Primosomal replication protein N, here from Gammaproteobacteria, helps bacteria restart stalled DNA replication. The site in question spans several beta strands and their neighboring loops, and the binder is an 80-residue minibinder.

Target sequence: MEINQLVLSGIVTEIKGLRYTPAGVPHYSFMLEHRSRQEEAGVAREVLCRIKVEARGQDITSQCENLSASDRVVVTGFLSRASYKDTSATQLVLHAQQLELR

Starting binder: DVLLRDLRFLLIDLVDDDGRTVHPRVEALEPQTADDVVEAAWDVADEHFGPGAPYRAHVRMFDADGRLIDEISWLQPGNQ

Predicted complex (target, then binder):
């Protein structure tokens, strides 16, 4: 069994919002900007990253409907590549399983 | 969500309300679900028509031999 779990906090910067597939499955997406200070090899490092978050299905998307730009969230989920342009798997998407508004 | 294990590429045909069309080919580099295919079309439409635009979509799904595996059409409403 391979492991793929990420917990990431940050602010919501760009909201693409709620859409439904032809089968009626709700999808919600937004950009998450993470900034922190981390220790690496005894040295403080300032970290910045931005990643797309996708929520699929009623349970998780209902937690997203009240999000606004600049909200602080913690997202728990798994990583996968962006589906159609990423021939090298260098663009990643965080598939949200849990979302907590802070 | 059923993985489309034989999927190799998509032909995505979109037509907006003004009659503008796009017809890109999109490679599938790993197994995809039907929802992943729909999301690829959403991304194409956002890029060419702008987020929230209404359009008609037709996506054809092909295997490595160029055989049609499946296809789906839908009307995407404008969003809020």
């Amino acid at each position: 069994m391979e492991i793929n779990q990420l917990v990431l906090s940050g602010i919501v910067t760009e909201i693409k919002g709620l859409r439904y597939t032809p089968a009626g499955v709700p999808h919600y997406s937004f950009m998450l900007e993470h900034r922190s200070r981390q220790e690496e090899a005894g040295v403080a490092r300032e970290v910045l990253c931005r990643i797309k978050v996708e929520a699929r299905g009623q349970d998780i998307t209902s937690q997203c409907e009240n999000l606004s730009a600049s909200d602080r969230v913690v997202v728990t989920g798994f990583l996968s590549r962006a589906s159609y342009k990423d021939t090298s798997a260098t663009q990643l998407v965080l598939h949200a399983q849990q979302l907590e508004l802070r | 969500d059923v993985l489309l294990r034989d999927l190799r590429f998509l032909l995505i045909d979109l037509v907006d309300d003004d009659g503008r069309t796009v017809h890109p080919r999109v490679e599938a580099l790993e197994p995809q679900t039907a929802d992943d295919v729909v999301e690829a079309a959403w991304d194409v439409a956002d890029e060419h028509f702008g987020p929230g635009a209404p359009y008609r979509a037709h996506v054809r799904m092909f295997d490595a031999d160029g055989r049609l595996i499946d296809e789906i059409s839908w009307l995407q409403p404008g969003n809020q």

In the starting complex, the binder's second helix lies across the target's strands, and nearby binder residues reach the target's P22 and the stretch from R81 to T87. All structures and effects on binding here are predicted by computer, not measured. Each design makes one or more substitutions in the incumbent, the best binder so far, and is ranked against it.

The first design is W42T. The binder's W42, in the second helix, rests against the target's R19, Y20, T21 and H27. This design ranks far lower, and the binder can no longer be placed reliably on the target. Threonine is probably much too small to cover the surface that the indole ring does.

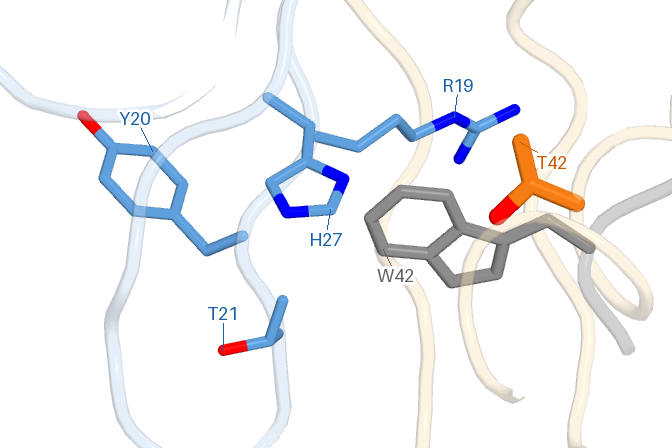
W42T, with the old side chain in gray, the new one in orange, and target residues R19, Y20, T21 and H27 in blue. Dashes in these pictures mark polar contacts in a single prediction; the discussion ignores those that don't recur across predictions.

One helical turn earlier, V38E replaces a valine that sits against the target's T21 and P22. The ranking is about the same, so valine stays. Glutamate keeps those contacts, but the binder shifts: its Q76 and P77 reach the target's Y20, while packing on the target's R81 and a salt bridge to R56 are lost. The gains and losses may cancel.

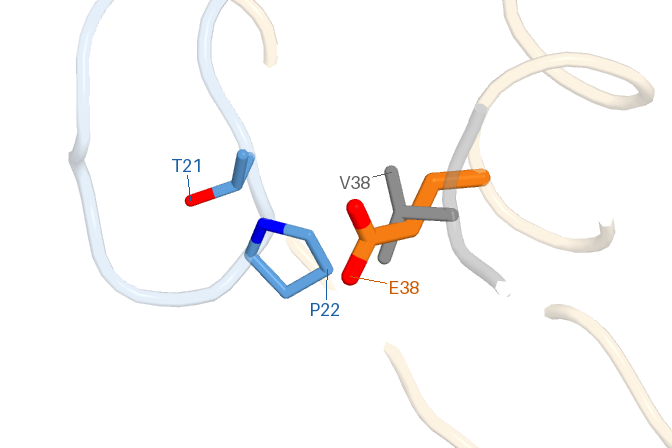
V38E beside target residues T21 and P22.

E30F+D46T removes a loop glutamate that forms a salt bridge with the target's R81 and a helix aspartate that pairs with its K16 and R19. The design ranks level with the incumbent and is set aside. F30 lies against the target's R81 and D86, T46 only grazes R19, and the binder's N79 gains a hydrogen bond to the target's L18 backbone. These contacts may offset the missing charge pairs.

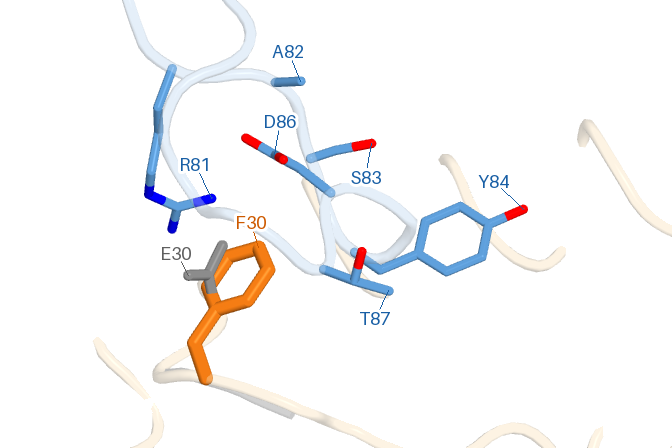
E30F near target residues R81 and D86, with the old binder laid onto the new pose.

E30W changes that same partner of the target's R81 on its own. Again the ranking hardly moves, and glutamate is retained. Tryptophan covers the target's R81, A82 and S83, which suggests that aromatic packing can stand in for this salt bridge without improving on it.

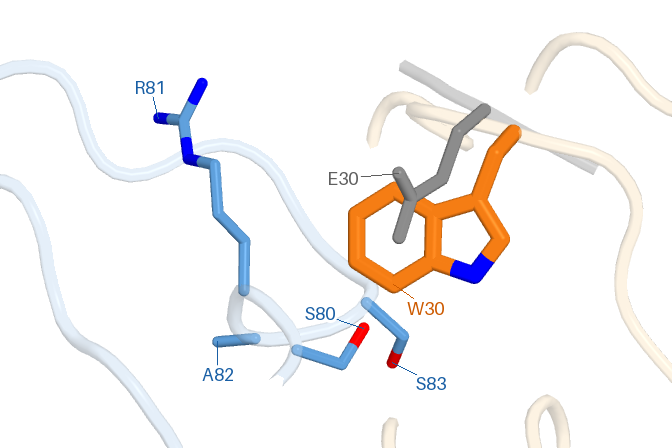
E30W with target residues S80, R81, A82 and S83.

Next is E47K+Q76E+G78A. The binder's E47, in the second helix, brushes the target's Y84 and K85; Q76, in the fifth strand, brushes its R19 and Y20; and loop residue G78 has no steady contact. The design ranks higher and becomes the incumbent. Of the new residues, only E76 touches the target, lightly, at R19. Elsewhere, the binder's E27 and L29 gain backbone-to-backbone hydrogen bonds with the target's K85 and S83, respectively. Better seating on that loop may explain the gain, but no single substitution can be credited.

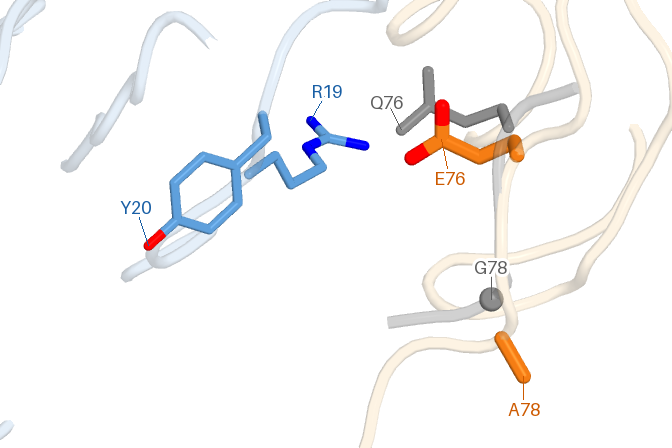
Q76E and G78A, shown with target residues R19 and Y20.

E39V replaces a helix glutamate that hydrogen-bonds to the target's H27 and pairs with R56, while lying close to the like-charged E54. It ranks higher, and V39 is carried forward. Valine only skims the target's H27, K52, E54 and R56, and the binder's D46 gains packing on the target's K16. Relieving the repulsion from E54 is plausibly worth more than the polar contacts given up.

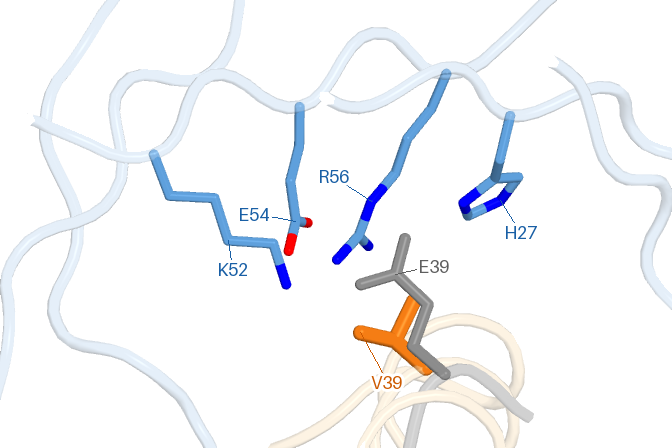
E39V among target residues H27, K52, E54 and R56.

In the binder's third strand, V26L enlarges a side chain that leans on the target's Y84. The result is roughly a tie, leaving the incumbent in place. Leucine meets the same tyrosine, so the extra carbon seems to add little.

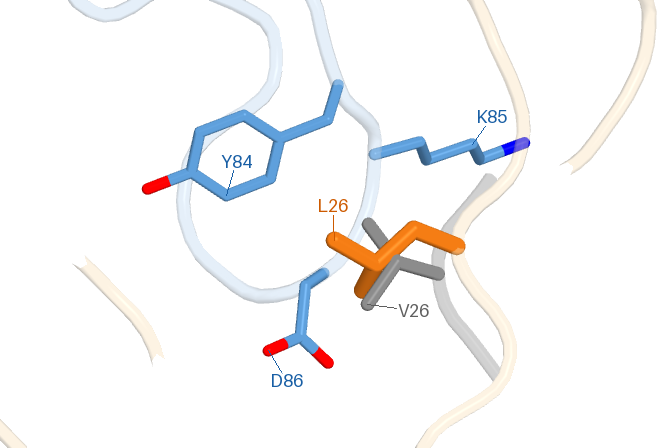
V26L next to target residues Y84, K85 and D86.

L7V+V39D changes a loop leucine that grazes the target's Y84 and the valine facing its H27, K52, E54 and R56. This pair ranks lower. V7 has no steady contact, and the binder's L10 and A28 lose their packing on Y84. D39 restores the hydrogen bond to H27 and the salt bridge with R56, along with the negative charge beside E54. That fits the idea that an acid is unfavorable here, though L7V may share the blame.

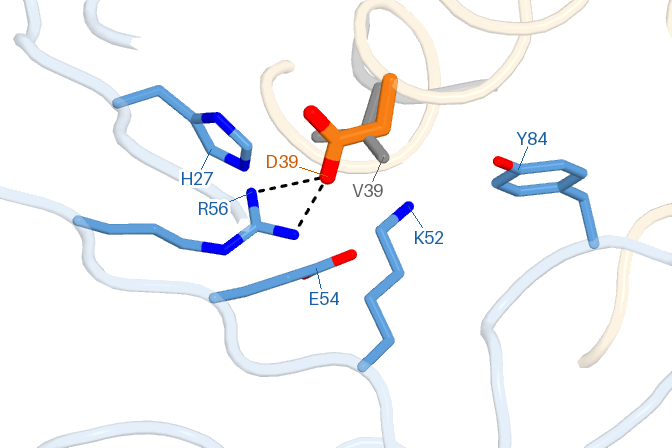
V39D with target residues H27, K52, E54, R56 and Y84.

W42R puts arginine in place of the tryptophan lying on the target's R19, Y20, T21 and H27. The design ranks far lower, with no dependable binding pose. Arginine is long, but it lacks the broad ring and would bring a positive charge near R19. Taken with W42T, this suggests that the patch needs a large aromatic surface.

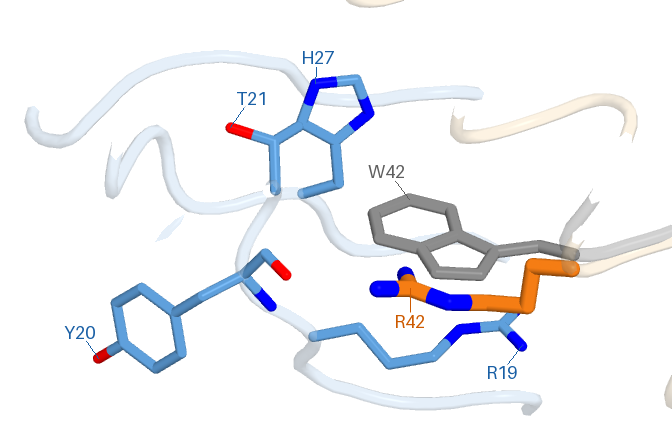
W42R laid onto the earlier pose, with target residues R19, Y20, T21 and H27.

T33S takes a methyl group off a binder loop residue in faint contact with the target's R56. It ranks higher and takes over as the incumbent. Serine touches R56 just as faintly, so the contacts do not explain the improvement.

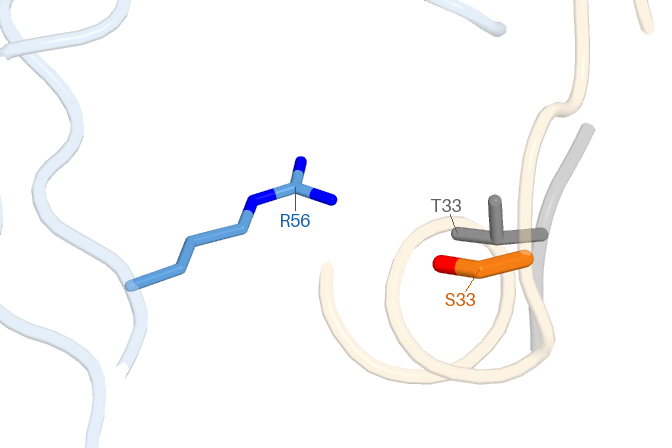
T33S and target residue R56.

P51V+N79R alters two binder loop residues, neither in steady contact with the target. The design ranks higher, and both substitutions are kept. V51 now rests on the target's K16, while R79 hydrogen-bonds to the backbone of K16 and L18 and lies along R19 despite their like charges. The binder's D43 also regains a salt bridge with K16 that it had at the start. The likely benefit is a wider grip on this target strand, to which either substitution could contribute.

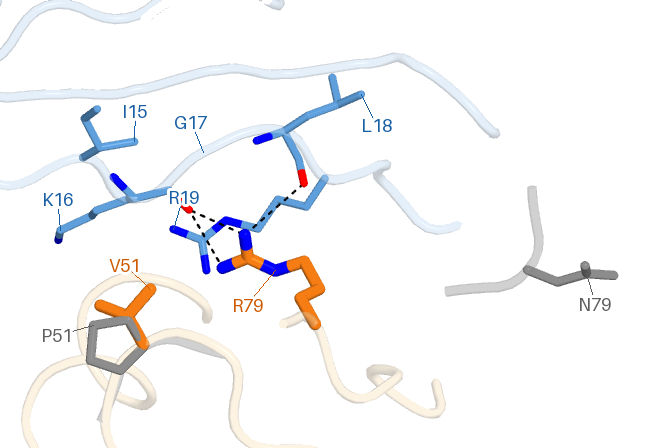
P51V and N79R along target residues I15 to R19, with the old binder laid onto the new pose.

D35N swaps an acid for its amide at a helix position that hydrogen-bonds to and presses against the target's H27. The design ranks far lower. Asparagine makes only glancing contact with the target's T21, V25 and H27, and the hydrogen bond is gone. Since the side chains are nearly the same size, the charged carboxylate is probably what suits the histidine.

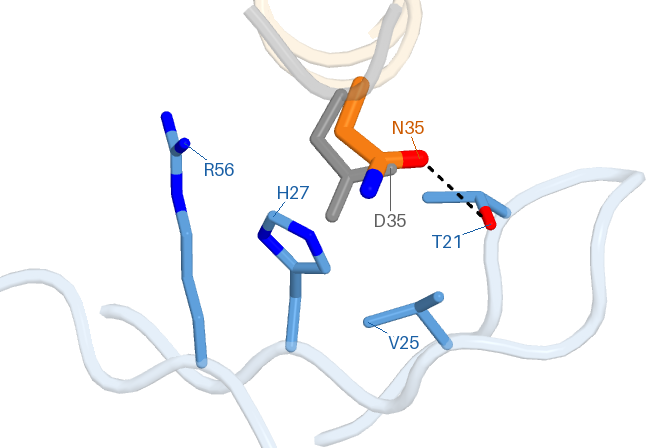
D35N with target residues T21, V25, H27 and R56.

V26A+E27Q changes neighbors in the third strand: V26 contacts the target's Y84, and E27 lies against K85 and hydrogen-bonds to it backbone to backbone. Together they rank lower. Q27 preserves the K85 contacts, but A26 leaves Y84 and merely brushes the target's K85 and D86. Lost packing on the tyrosine is the likelier cause, although neither substitution is tested alone.

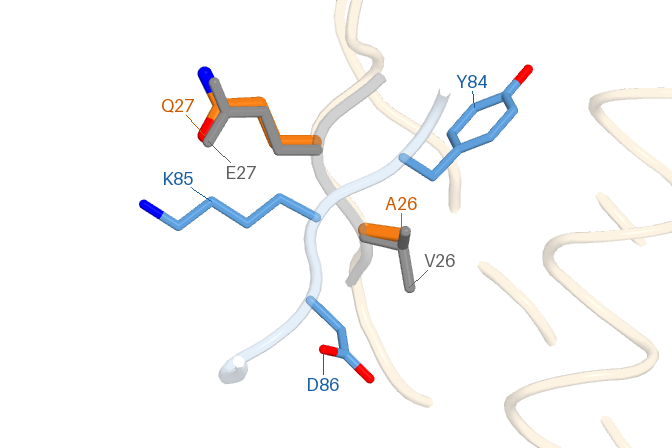
V26A and E27Q beside target residues Y84, K85 and D86.

In D43I+I72W, the outgoing helix aspartate forms salt bridges with the target's K16 and K52 and a hydrogen bond with Y84, and sits near E54. The isoleucine, in the fifth strand, rests on the target's P22. The design ranks far lower and yields no trustworthy pose. Either the loss of the aspartate's polar network or crowding by tryptophan could be responsible.

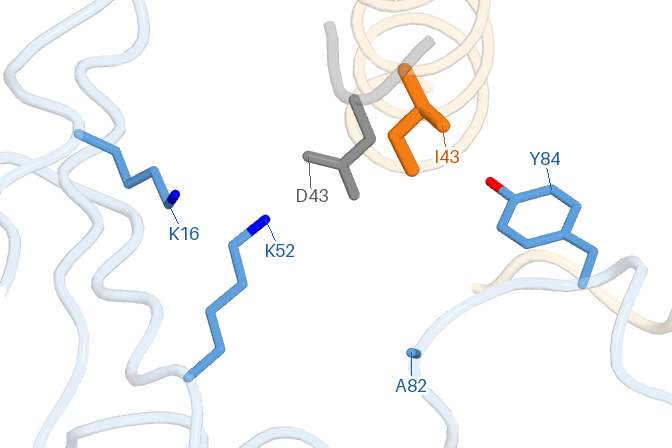
D43I with target residues K16, K52, A82 and Y84.

D43V changes only that aspartate, the partner of the target's K16, K52 and Y84. It too ranks far lower, and the binder's placement becomes uncertain. Replacing D43 is thus enough by itself, presumably because a hydrocarbon side chain can neither pair with the lysines nor accept the tyrosine's hydrogen bond.

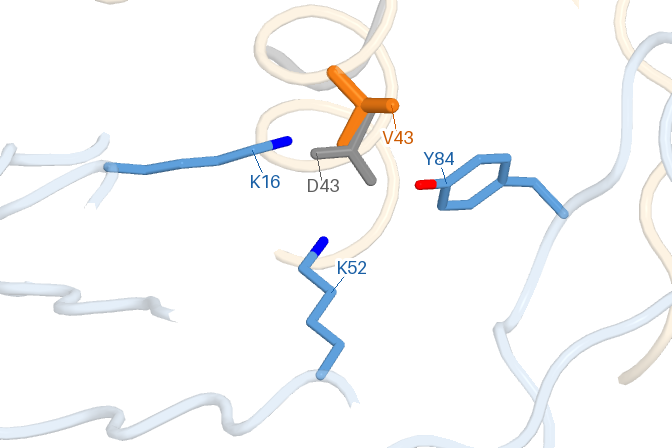
D43V laid onto the earlier pose, with target residues K16, K52 and Y84.

V38A+K47H changes the helix valine on the target's T21 and P22, plus a lysine that skims its D86 and T87. The combination ranks lower. A38 reaches T21 but not P22, and H47 has no steady contact. The binder's D35 also trades the target's H27 for T21, and R79 loses its hydrogen bond to the target's L18. Valine and glutamate both reach P22, so alanine may simply be too short, though K47H cannot be ruled out.

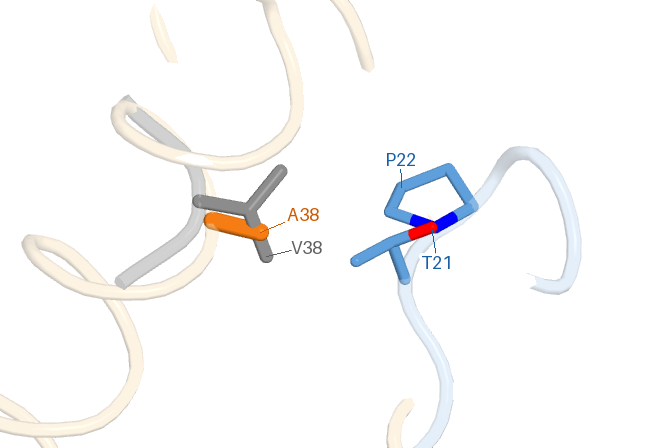
V38A next to target residues T21 and P22.

D43W puts a large aromatic where aspartate links the target's K16, K52 and Y84. This design ranks far lower, and no convincing complex emerges. Extra surface apparently cannot make up for the missing negative charge.

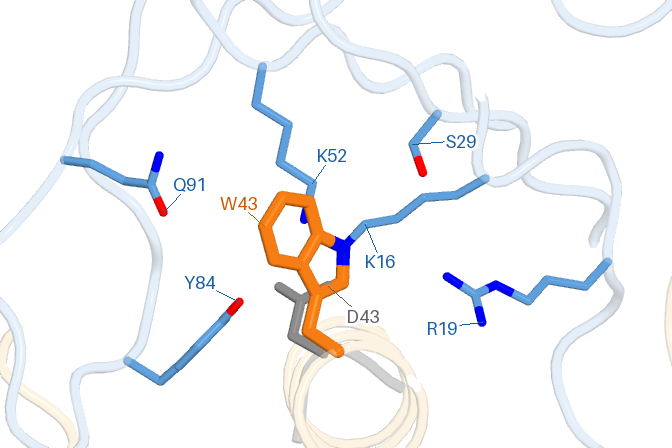
D43W laid onto the earlier pose, with target residues including K16, K52 and Y84.

D43K reverses the charge facing those same target lysines and tyrosine. It ranks far below the incumbent, again without a reliable pose. The new lysine would probably be repelled by the target's K16 and K52. Branched, aromatic and basic replacements all fare badly, pointing to the carboxylate as the feature that matters.

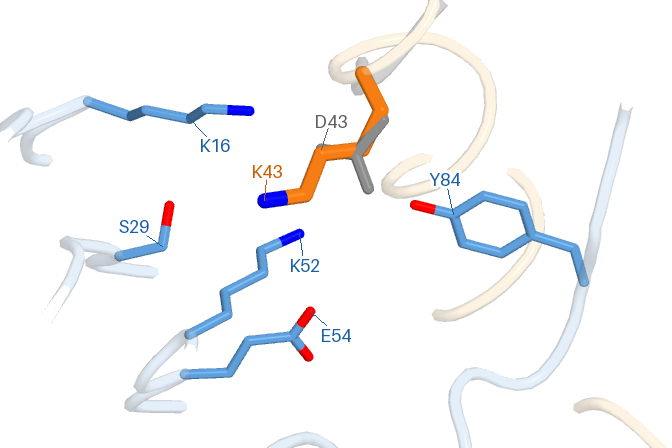
D43K laid onto the earlier pose, with target residues K16, S29, K52, E54 and Y84.

F9Y adds a hydroxyl to a residue in the binder's first strand that has no steady contact with the target. The ranking is essentially unchanged, and phenylalanine stays. Tyrosine makes no lasting contact either, which probably explains the indifference.

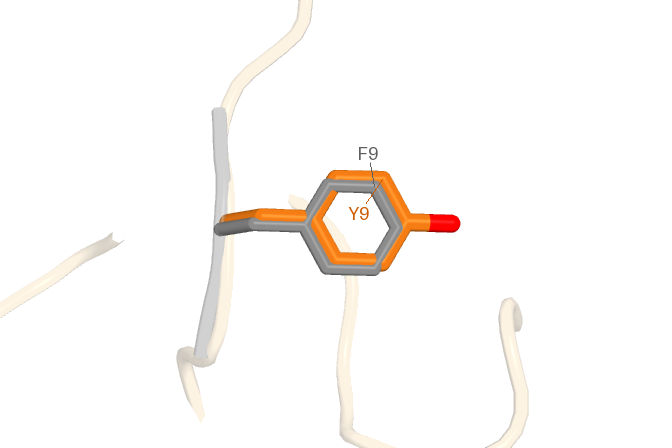
F9Y, with no target residue close enough to be drawn.

The best design overall is T33S+E39V+E47K+P51V+Q76E+G78A+N79R. It ranks far higher than the starting binder, and its interface is predicted with confidence.

Final binder: DVLLRDLRFLLIDLVDDDGRTVHPRVEALEPQSADDVVVAAWDVADKHFGVGAPYRAHVRMFDADGRLIDEISWLEPARQ

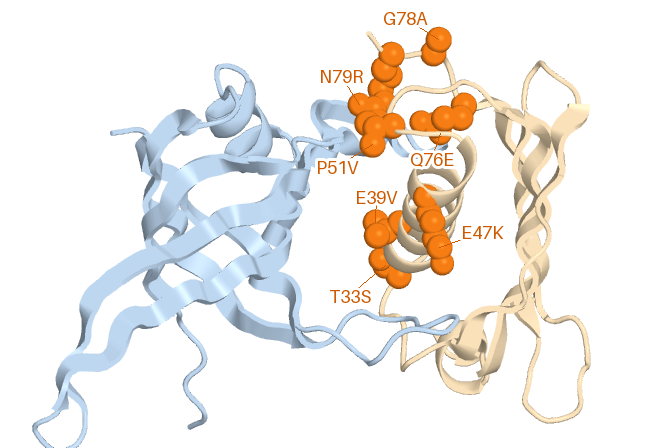
The final complex, with the target in pale blue, the binder in pale orange, and side chains that differ from the start as orange spheres.

Against this target, the predictions favor a binder anchored by its second helix. That means tryptophan at 42 over the target's R19, Y20, T21 and H27; aspartate at 43 to meet its K16, K52 and Y84; and aspartate at 35 to hydrogen-bond with its H27. Every replacement tried at these positions sharply weakens predicted binding, even the conservative D35N.

Around that core, the predictions favor enough side chain at binder position 26 to reach the target's Y84, and at 38 to reach its P22. Alanine looks too small at both, though that evidence comes from paired substitutions. Higher-ranking designs also extend the interface, with backbone hydrogen bonds to the target's S83 and K85, and with the binder's V51 and R79 together engaging the target strand from K16 to R19. Binder position 30 accepts an acid or an aromatic, and serine is preferred to threonine at 33 for no evident reason.

Finally, charge has to match its immediate surroundings. The site is rich in lysine and arginine, yet binder position 39 faces the target's E54, and there the predictions favor a small nonpolar valine over an acid, even at the cost of a salt bridge.